The target is the ChsH2 rubredoxin-like zinc ribbon domain-containing protein from a Nitrososphaerota archaeon.

Target sequence: MKEFLDFLRKGKFRVPTCNNCNAKIWPPSNICKECFSREIRMSKLDPEGQLIEFSESFIDKNKNLGLVEISGIRVIGIINDGNVNQGSIVKLSKCGLDINNSPYYEFTPT

Starting nanobody sequence: QVQLQESGGGLVQAGESLRLSCAASGGTSSIAILGWFRQAPGKEREFVASILWNSSLSYAMDFVKGRFTISRDNSKNTLYLQMNSLKPEDTAVYYCAASSSIGAWIFEEQFDYWGQGTQVTVSS

Structure prediction before any mutation:
């Protein structure tokens, strides 16, 4: 979905949301799977999330990779701390597109 | 260049199980993430599940409700999708995919390598 990626390129995480039924559309798509509406808005994300699962980052030993539940969706991102537990509260601190145009998300424990 | 070969598809009855396999070869040291997508007749290809190559972290869509489990065996360079309690709406061509970027994990367009697909048909 181009609009979602355009926001990410600007460092903004927007959640595609159906205008008809208010379902979150994740993965991003131009059609709601609940009601098949094509009327989609880009909702502002509540940046506070909960760490569901995590693993030590193989790329950077001082960080973790985590599955985070945030604004009713789940994303995998980098946790900027080596000392976290399941259930830790984290906050979206940075997002965007990397040099390969791939989404990235960074979270900081609170 | 990474090459992916799916296997394990077939015809089953509702409620039965299947395990799909995806053998990866060529340049596999560059893989960061592997995933399964599916395309039902007349529908767009949709994300099912993905798993990081060097981590236990995985993600699966809610519509499979714990019925599907993604896993991998790095000693065999093989990705698996265990599909339990199959329903007719699971009928689709299932595709294995790989990316060199962790950020790809749900986005079809960010997966660089694709298998040919394997047909899963679930009869009622």
């Amino acid at each position: 979905m181009k609009e979602f990626l355009d926001f990410l390129r600007k460092g903004k995480f927007r959640v595609p949301t159906c205008n008809n039924c208010n379902a979150k559309i994740w993965p991003p798509s131009n059609i709601c799977k609940e009601c098949f509406s094509r009327e989609i808005r880009m909702s502002k994300l509540d940046p506070e999330g909960q760490l569901i699962e995590f693993s030590e980052s193989f790329i950077d030993k001082n960080k973790n990779l985590g599955l985070v539940e945030i604004s009713g969706i789940r994303v995998i991102g980098i946790i900027n701390d080596g000392n976290v537990n399941q259930g830790s509260i984290v906050k979206l601190s940075k997002c965007g597109l990397d040099i390969n145009n791939s989404p990235y998300y960074e979270f900081t424990p609170t | 260049q990474v090459q992916l070969q799916e296997s394990g598809g077939g015809l089953v009855q509702a409620g039965e199980s299947l395990r799909l396999s995806c053998a990866a070869s060529g340049g596999t040291s560059s893989i960061a993430i592997l995933g399964w997508f599916r395309q039902a007749p007349g529908k767009e290809r949709e994300f099912v599940a993905s798993i990081l190559w060097n981590s236990s972290l995985s993600y699966a869509m809610d519509f499979v409700k714990g019925r599907f489990t993604i896993s991998r065996d790095n000693s065999k360079n093989t990705l698996y999708l265990q599909m339990n309690s199959l329903k007719p709406e699971d009928t689709a061509v299932y595709y294995c995919a790989a990316s060199s970027s962790i950020g790809a994990w749900i986005f079809e367009e960010q997966f660089d390598y694709w298998g040919q697909g394997t047909q899963v048909t679930v009869s009622s």

Nothing was measured in a lab: every structure and every effect on binding is a computer prediction.

In trial 1, the binder mutations Y59->F in CDR2 and Q110->G in CDR3 were predicted to leave binding about the same. Y59 had rested against target L67 and R74, which phenylalanine only grazed. Glycine gave up Q110's hydrogen bonds to target S102 and the N101 backbone, suggesting that these bonds added little. The starting design was kept.

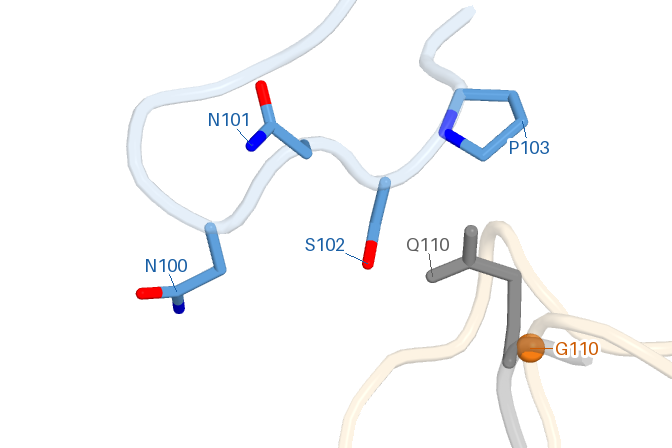
Q110->G is shown near target N101, S102 and P103, with the old side chain gray, the new one orange and the target residues blue. The close-ups each come from a single predicted structure, whose polar contacts are dashed; the discussion ignores those that don't recur across predictions.

Trial 2 combined L57->V and S58->V in CDR2 and was predicted to diminish binding greatly. L57 had lain across target strand residues E53, F54, S55, L65 and G66, while S58 only brushed target L67. Valine may be too short to replace that leucine, but the variant could not be placed reliably on the target, so its contacts were unknown. Both mutations were dropped.

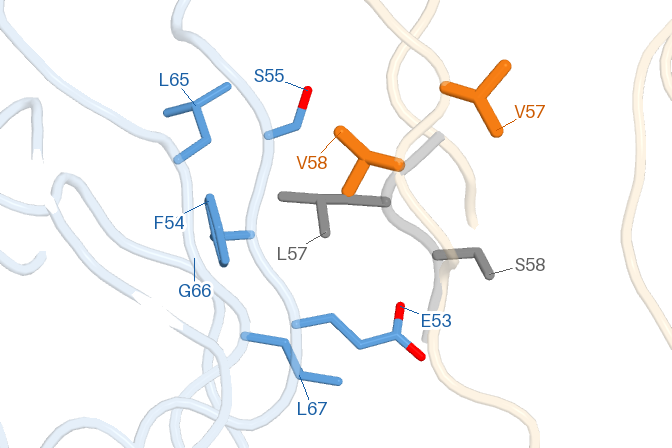
L57->V and S58->V are laid onto the earlier design's pose, beside target E53 to S55 and L65 to L67.

In trial 3, Q110->L was predicted to boost binding. Leucine lost the hydrogen bonds to target N101 and S102 but stayed against target P103. A nonpolar side chain probably suited the proline ring better, since a polar group must shed water to form an interface hydrogen bond and may gain little overall. This variant became the best design so far.

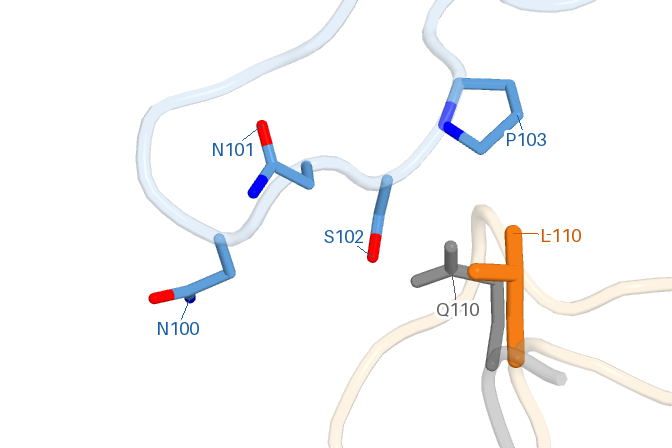
Q110->L is shown with target N100, N101, S102 and P103.

Trial 4 paired S56->D in CDR2 with S101->T in CDR3, and predicted binding hardly changed. Aspartate just reached target E53. Threonine preserved the hydrogen bond to target S102 and added some packing there, while binder M61 gained contact with target W26. The extra contacts brought no clear benefit, and neither mutation was kept.

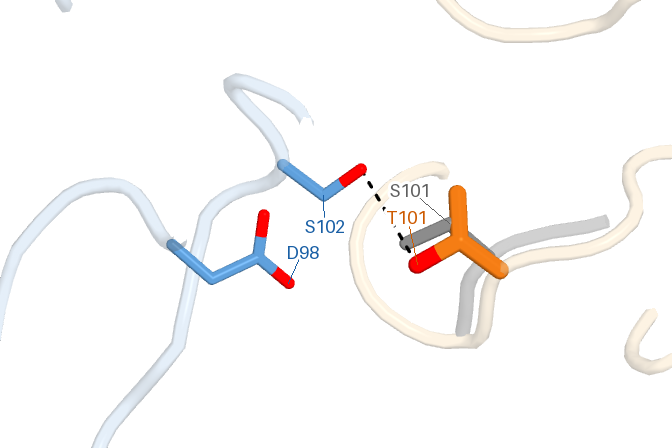
S101->T is shown with target D98 and S102.

S56->P and S100->P, made together in trial 5, were predicted to boost binding. Neither serine had held a steady contact. Afterwards, P56 lightly touched target E53 and S55, and P100 in CDR3 still made no lasting contact. Proline restricts the backbone, so one or both may have steadied a loop in a suitable shape. Both joined the best design so far.

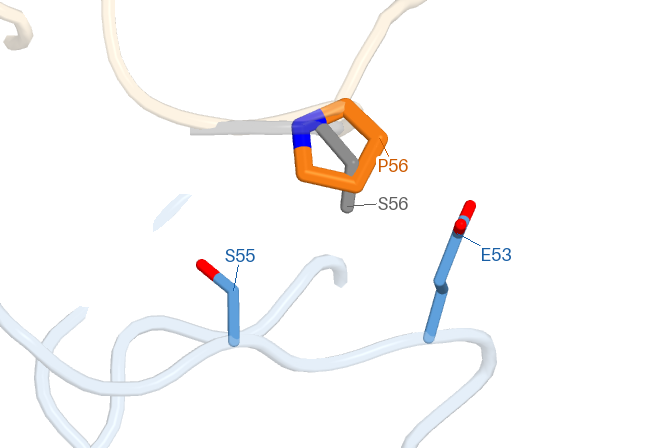
S56->P is shown beside target E53 and S55.

Trial 6 introduced L34->M in CDR1 and F107->I in CDR3, a pair predicted to boost binding. Position 34 made no steady target contact before or after. F107 had touched target M1, F4, W26, P28 and P103, whereas isoleucine retained only the helix residue F4. The contacts did not explain the gain, and neither mutation could be credited alone. Both were carried forward.

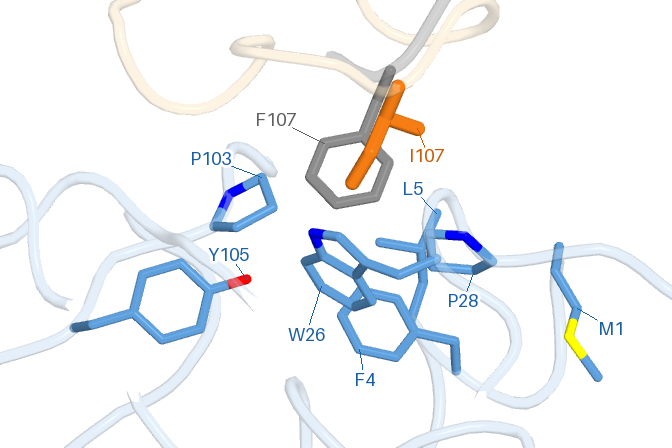
F107->I is shown among target residues including M1, F4, W26, P28 and P103.

In trial 7, I106->Y in CDR3 was predicted to diminish binding sharply. Isoleucine had sat against target W26 and P27. Tyrosine kept those contacts, reached target P28 and hydrogen-bonded to W26, but binder L57 lost target I76 and binder W105 lost target L67. The larger, more polar side chain may have disturbed the surrounding fit, despite small packing gains elsewhere in CDR3. I106 was retained.

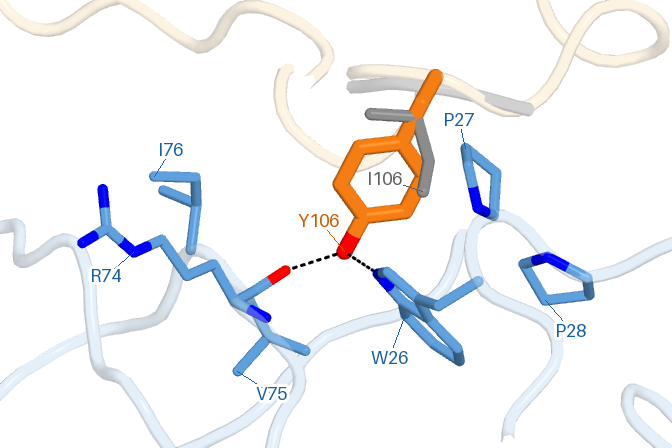
I106->Y is shown with target W26 to P28 and R74 to I76.

Trial 8 combined A32->Y in CDR1 with I106->Y and was predicted to diminish binding greatly. A32 had made no steady contact, and I106 had packed against target W26 and P27. No dependable pose emerged for the variant, although the previous trial suggested that I106->Y could account for the loss. The pair was discarded.

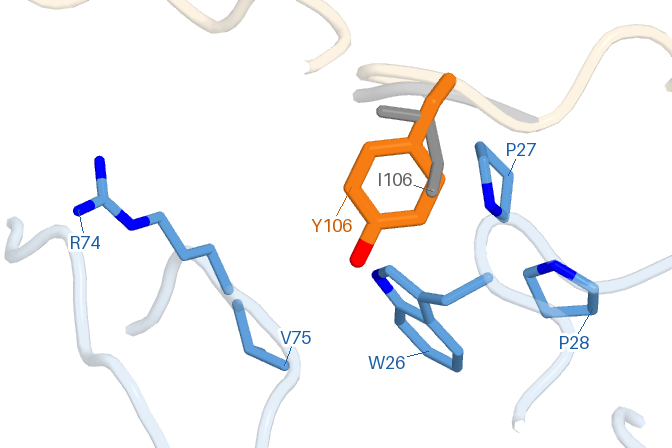
I106->Y is shown with target W26, P27, P28, R74 and V75.

On its own in trial 9, A32->Y was predicted to diminish binding. Unlike alanine, tyrosine reached target F58 and I59, and binder I102 also met F58. However, binder K65 came close to target R74, and repulsion between these positive charges may have offset the new packing, though that explanation was uncertain. Alanine stayed.

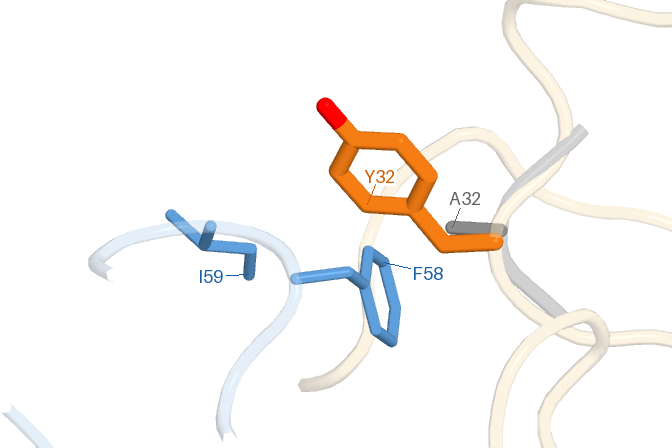
A32->Y is shown beside target F58 and I59.

In trial 10, I106->Y with D112->H was predicted to diminish binding. Tyrosine still lay against target W26 and P27, adding hydrogen bonds to W26 and the target R74 backbone, and H112 in CDR3 newly skimmed target N100 and S102. CDR2 gained contacts around target F58, but binder M61 left target P27 and binder S101 lost its bond to S102. Again, gains around the tyrosine came with losses elsewhere, and neither mutation was adopted.

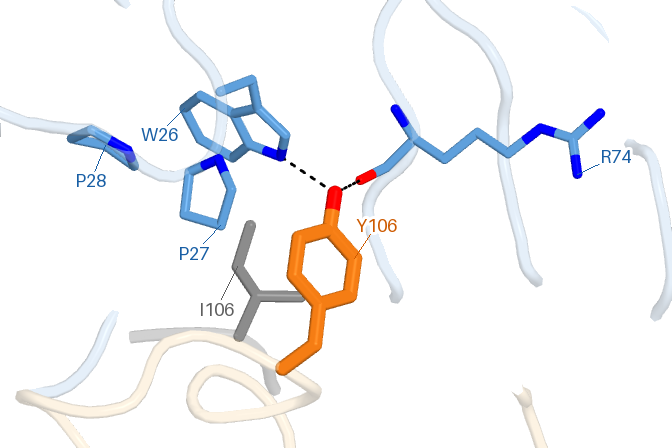
I106->Y is shown with target W26, P27, P28 and R74.

Trial 11 made the single mutation L57->A, which was predicted to diminish binding severely. Leucine had covered target E53, F54, L65, G66 and I76, while alanine scarcely reached E53 and I76. Binder L52 and I102 picked up contact with I76 without making up the loss. This suggested that the largely hydrophobic patch needed leucine's bulk, and L57 was kept.

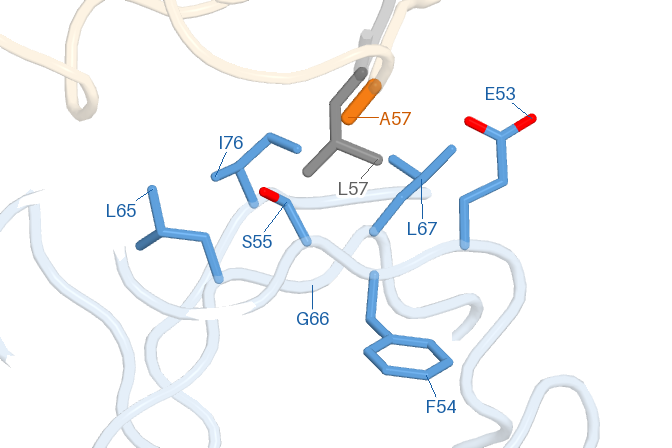
L57->A is shown against target residues including E53, F54, L65, G66 and I76.

In trial 12, L110->P was predicted to diminish binding greatly. Proline kept leucine's contact with target P103 and added target S102, but binder S101 switched its hydrogen bond from S102 to target D98. Proline's backbone constraint may have bent CDR3 unfavorably, so nonpolar character alone seemed insufficient here. The mutation was dropped.

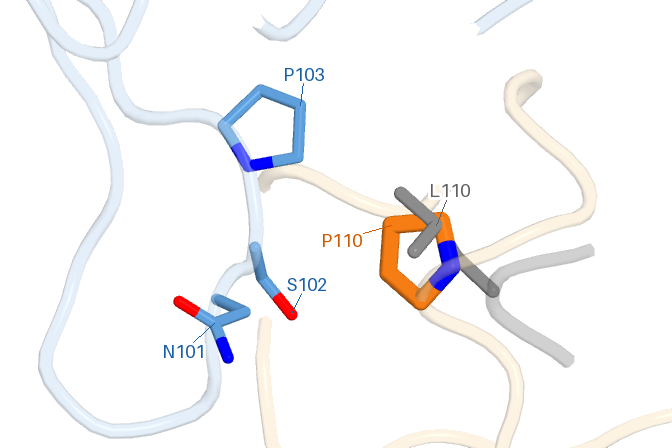
L110->P is shown with target N101, S102 and P103.

Trial 13 joined L57->N with E109->W in CDR3 and was predicted to diminish binding steeply. Asparagine gave up leucine's packing and only grazed target S55. Tryptophan reached target M1, L5 and P28, where glutamate had merely brushed M1. The pose shifted, and binder Y59, M61 and S101 lost contacts. A polar residue at 57 was a plausible cause, but the bulky tryptophan could also have contributed. Neither was kept.

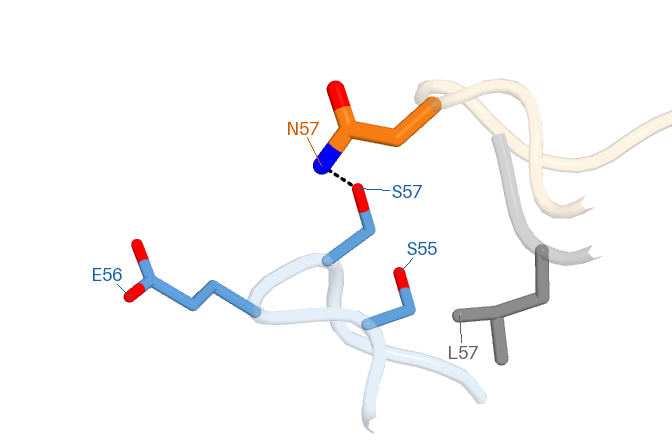
L57->N is shown near target S55, E56 and S57, with the old binder laid onto the new pose.

With S101->D in trial 14, predicted binding was essentially unchanged. Aspartate maintained the hydrogen bond to target S102 and packed against it, but also sat near the negatively charged target D98. These effects may have cancelled, and the best design so far kept its serine.

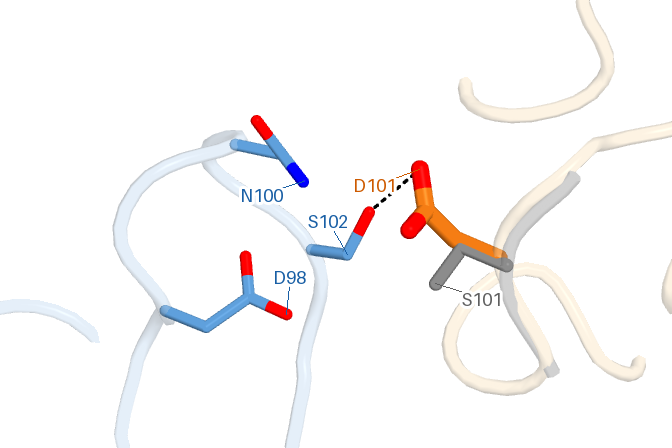
S101->D is shown with target D98, N100 and S102.

In trial 15, the reversion L110->Q was predicted to diminish binding. Glutamine still touched target P103 and regained its hydrogen bond to the target N101 backbone. As in trial 3, leucine's nonpolar contact appeared to be worth more than that bond, so L110 remained.

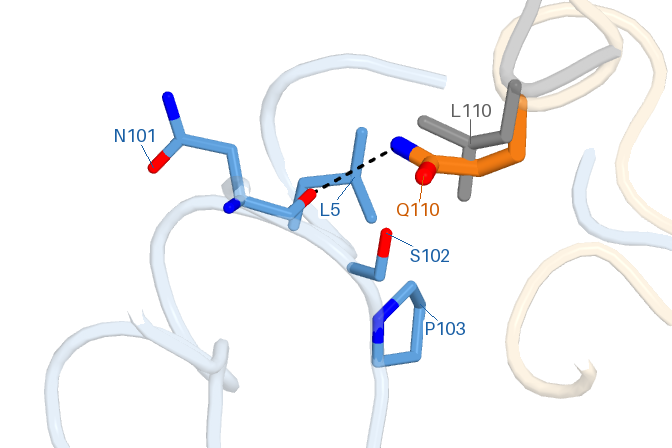
L110->Q is shown with target L5, N101, S102 and P103.

L57->F and I102->V, combined in trial 16, were predicted to diminish binding. Phenylalanine covered the same target patch as leucine, plus target S55, while valine in CDR3 lost I102's faint contact with target L65 and I76. The flat ring may have fitted less well, or the shorter residue at 102 may have mattered. Both were discarded.

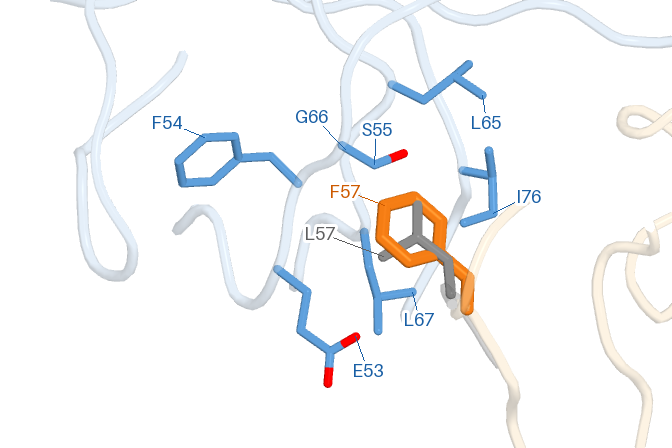
L57->F is shown against target E53 to S55, L65 to L67 and I76.

Trial 17 made I33->V in CDR1, which was predicted to have little effect on binding. Neither residue held a steady target contact, consistent with tolerance for a small trim away from the interface. Among the indirect changes, binder L52 replaced L57 against target I76. The best design so far was unchanged.

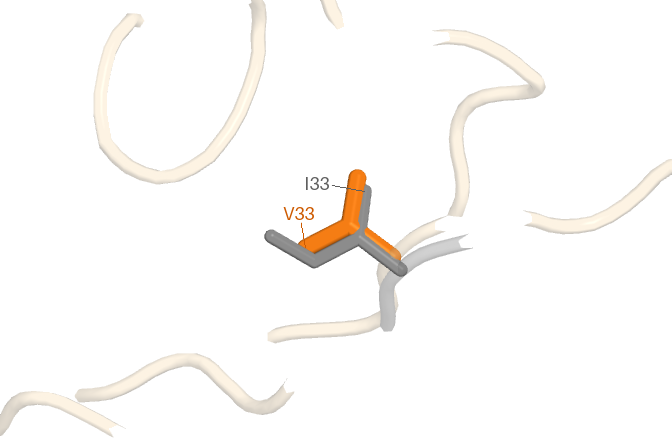
I33->V is shown with no target residue close enough to be drawn.

In trial 18, S55->N in CDR2 with I107->V was predicted to diminish binding greatly. Asparagine preserved the binder serine's hydrogen bond to target S55. Valine, however, lost isoleucine's packing against target F4 and only brushed target P28. That lost hydrophobic contact was the more visible explanation, although the mutations were not tested separately. Neither was carried forward.

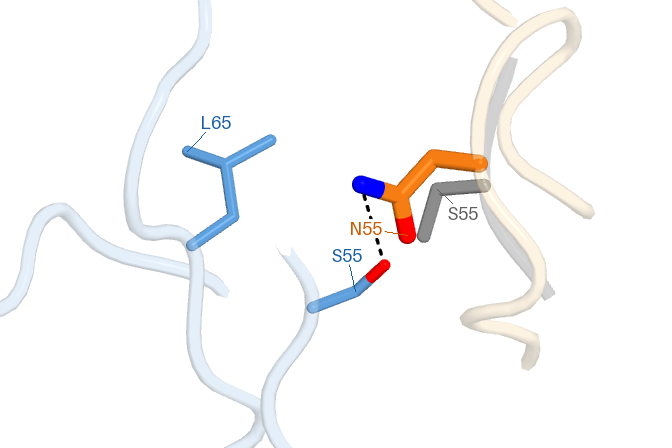
Binder S55->N is shown beside target S55 and L65.

Trial 19 paired S101->Y with I102->L and was predicted to diminish binding. Tyrosine traded serine's hydrogen bond to target S102 for packing against target N100 and S102, and residue 102 of the binder lost its light touch on target L65 and I76. The backbone of binder G103 bonded to S102 instead, apparently without compensating. Either mutation could have been responsible, and both were dropped.

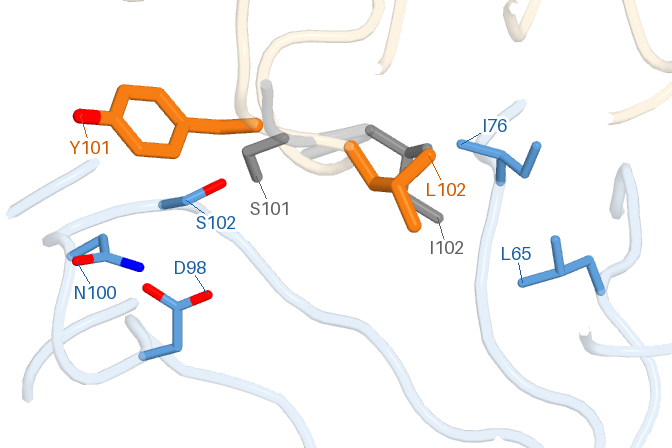
S101->Y and I102->L are shown with target L65, I76, D98, N100 and S102.

The best design overall came from trial 6 and carried L34->M, S56->P, S100->P, F107->I and Q110->L. Together these mutations were predicted to boost binding greatly over the start, with moderate confidence in the modelled interface.

Final sequence: QVQLQESGGGLVQAGESLRLSCAASGGTSSIAIMGWFRQAPGKEREFVASILWNSPLSYAMDFVKGRFTISRDNSKNTLYLQMNSLKPEDTAVYYCAASPSIGAWIIEELFDYWGQGTQVTVSS

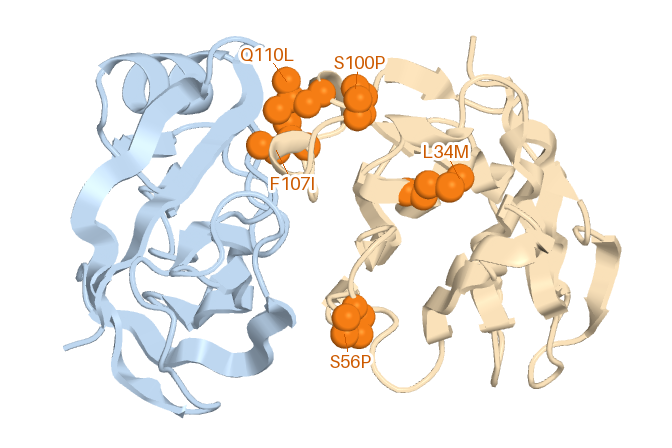
The whole final complex is shown with the target pale blue, the binder pale orange and the side chains that differ from the start as orange spheres.

Against this target, the predictions favored a mostly hydrophobic interface built on medium-sized aliphatic side chains. Binder L57 covered the target strands at E53, F54, L65, G66 and I76. In CDR3, I106 lay against target W26 and P27, I107 against target F4, and L110 against target P103. Single mutations supported the choices at 57, 106 and 110, whereas position 107 was only changed in pairs.

Around this core, binder W105 met target L67 and I76, binder Y59 met target R74, and framework residues F47 and M61 met target P27, though their individual worth was untested. Small polar residues supplied the hydrogen bonds, from binder S55 to target S55 and from binder S101 to target S102, with threonine or aspartate also tolerated at 101. Prolines at binder 56 and 100 were favored as a pair.

The predictions argued against alanine at binder position 57, tyrosine at 32 or 106, and proline or glutamine at 110. Less directly, paired mutations cautioned against valine, asparagine or phenylalanine at 57, valine at 107 and tyrosine at 101. Overall, they favored keeping the fit of the nonpolar side chains over adding bulk or hydrogen bonds.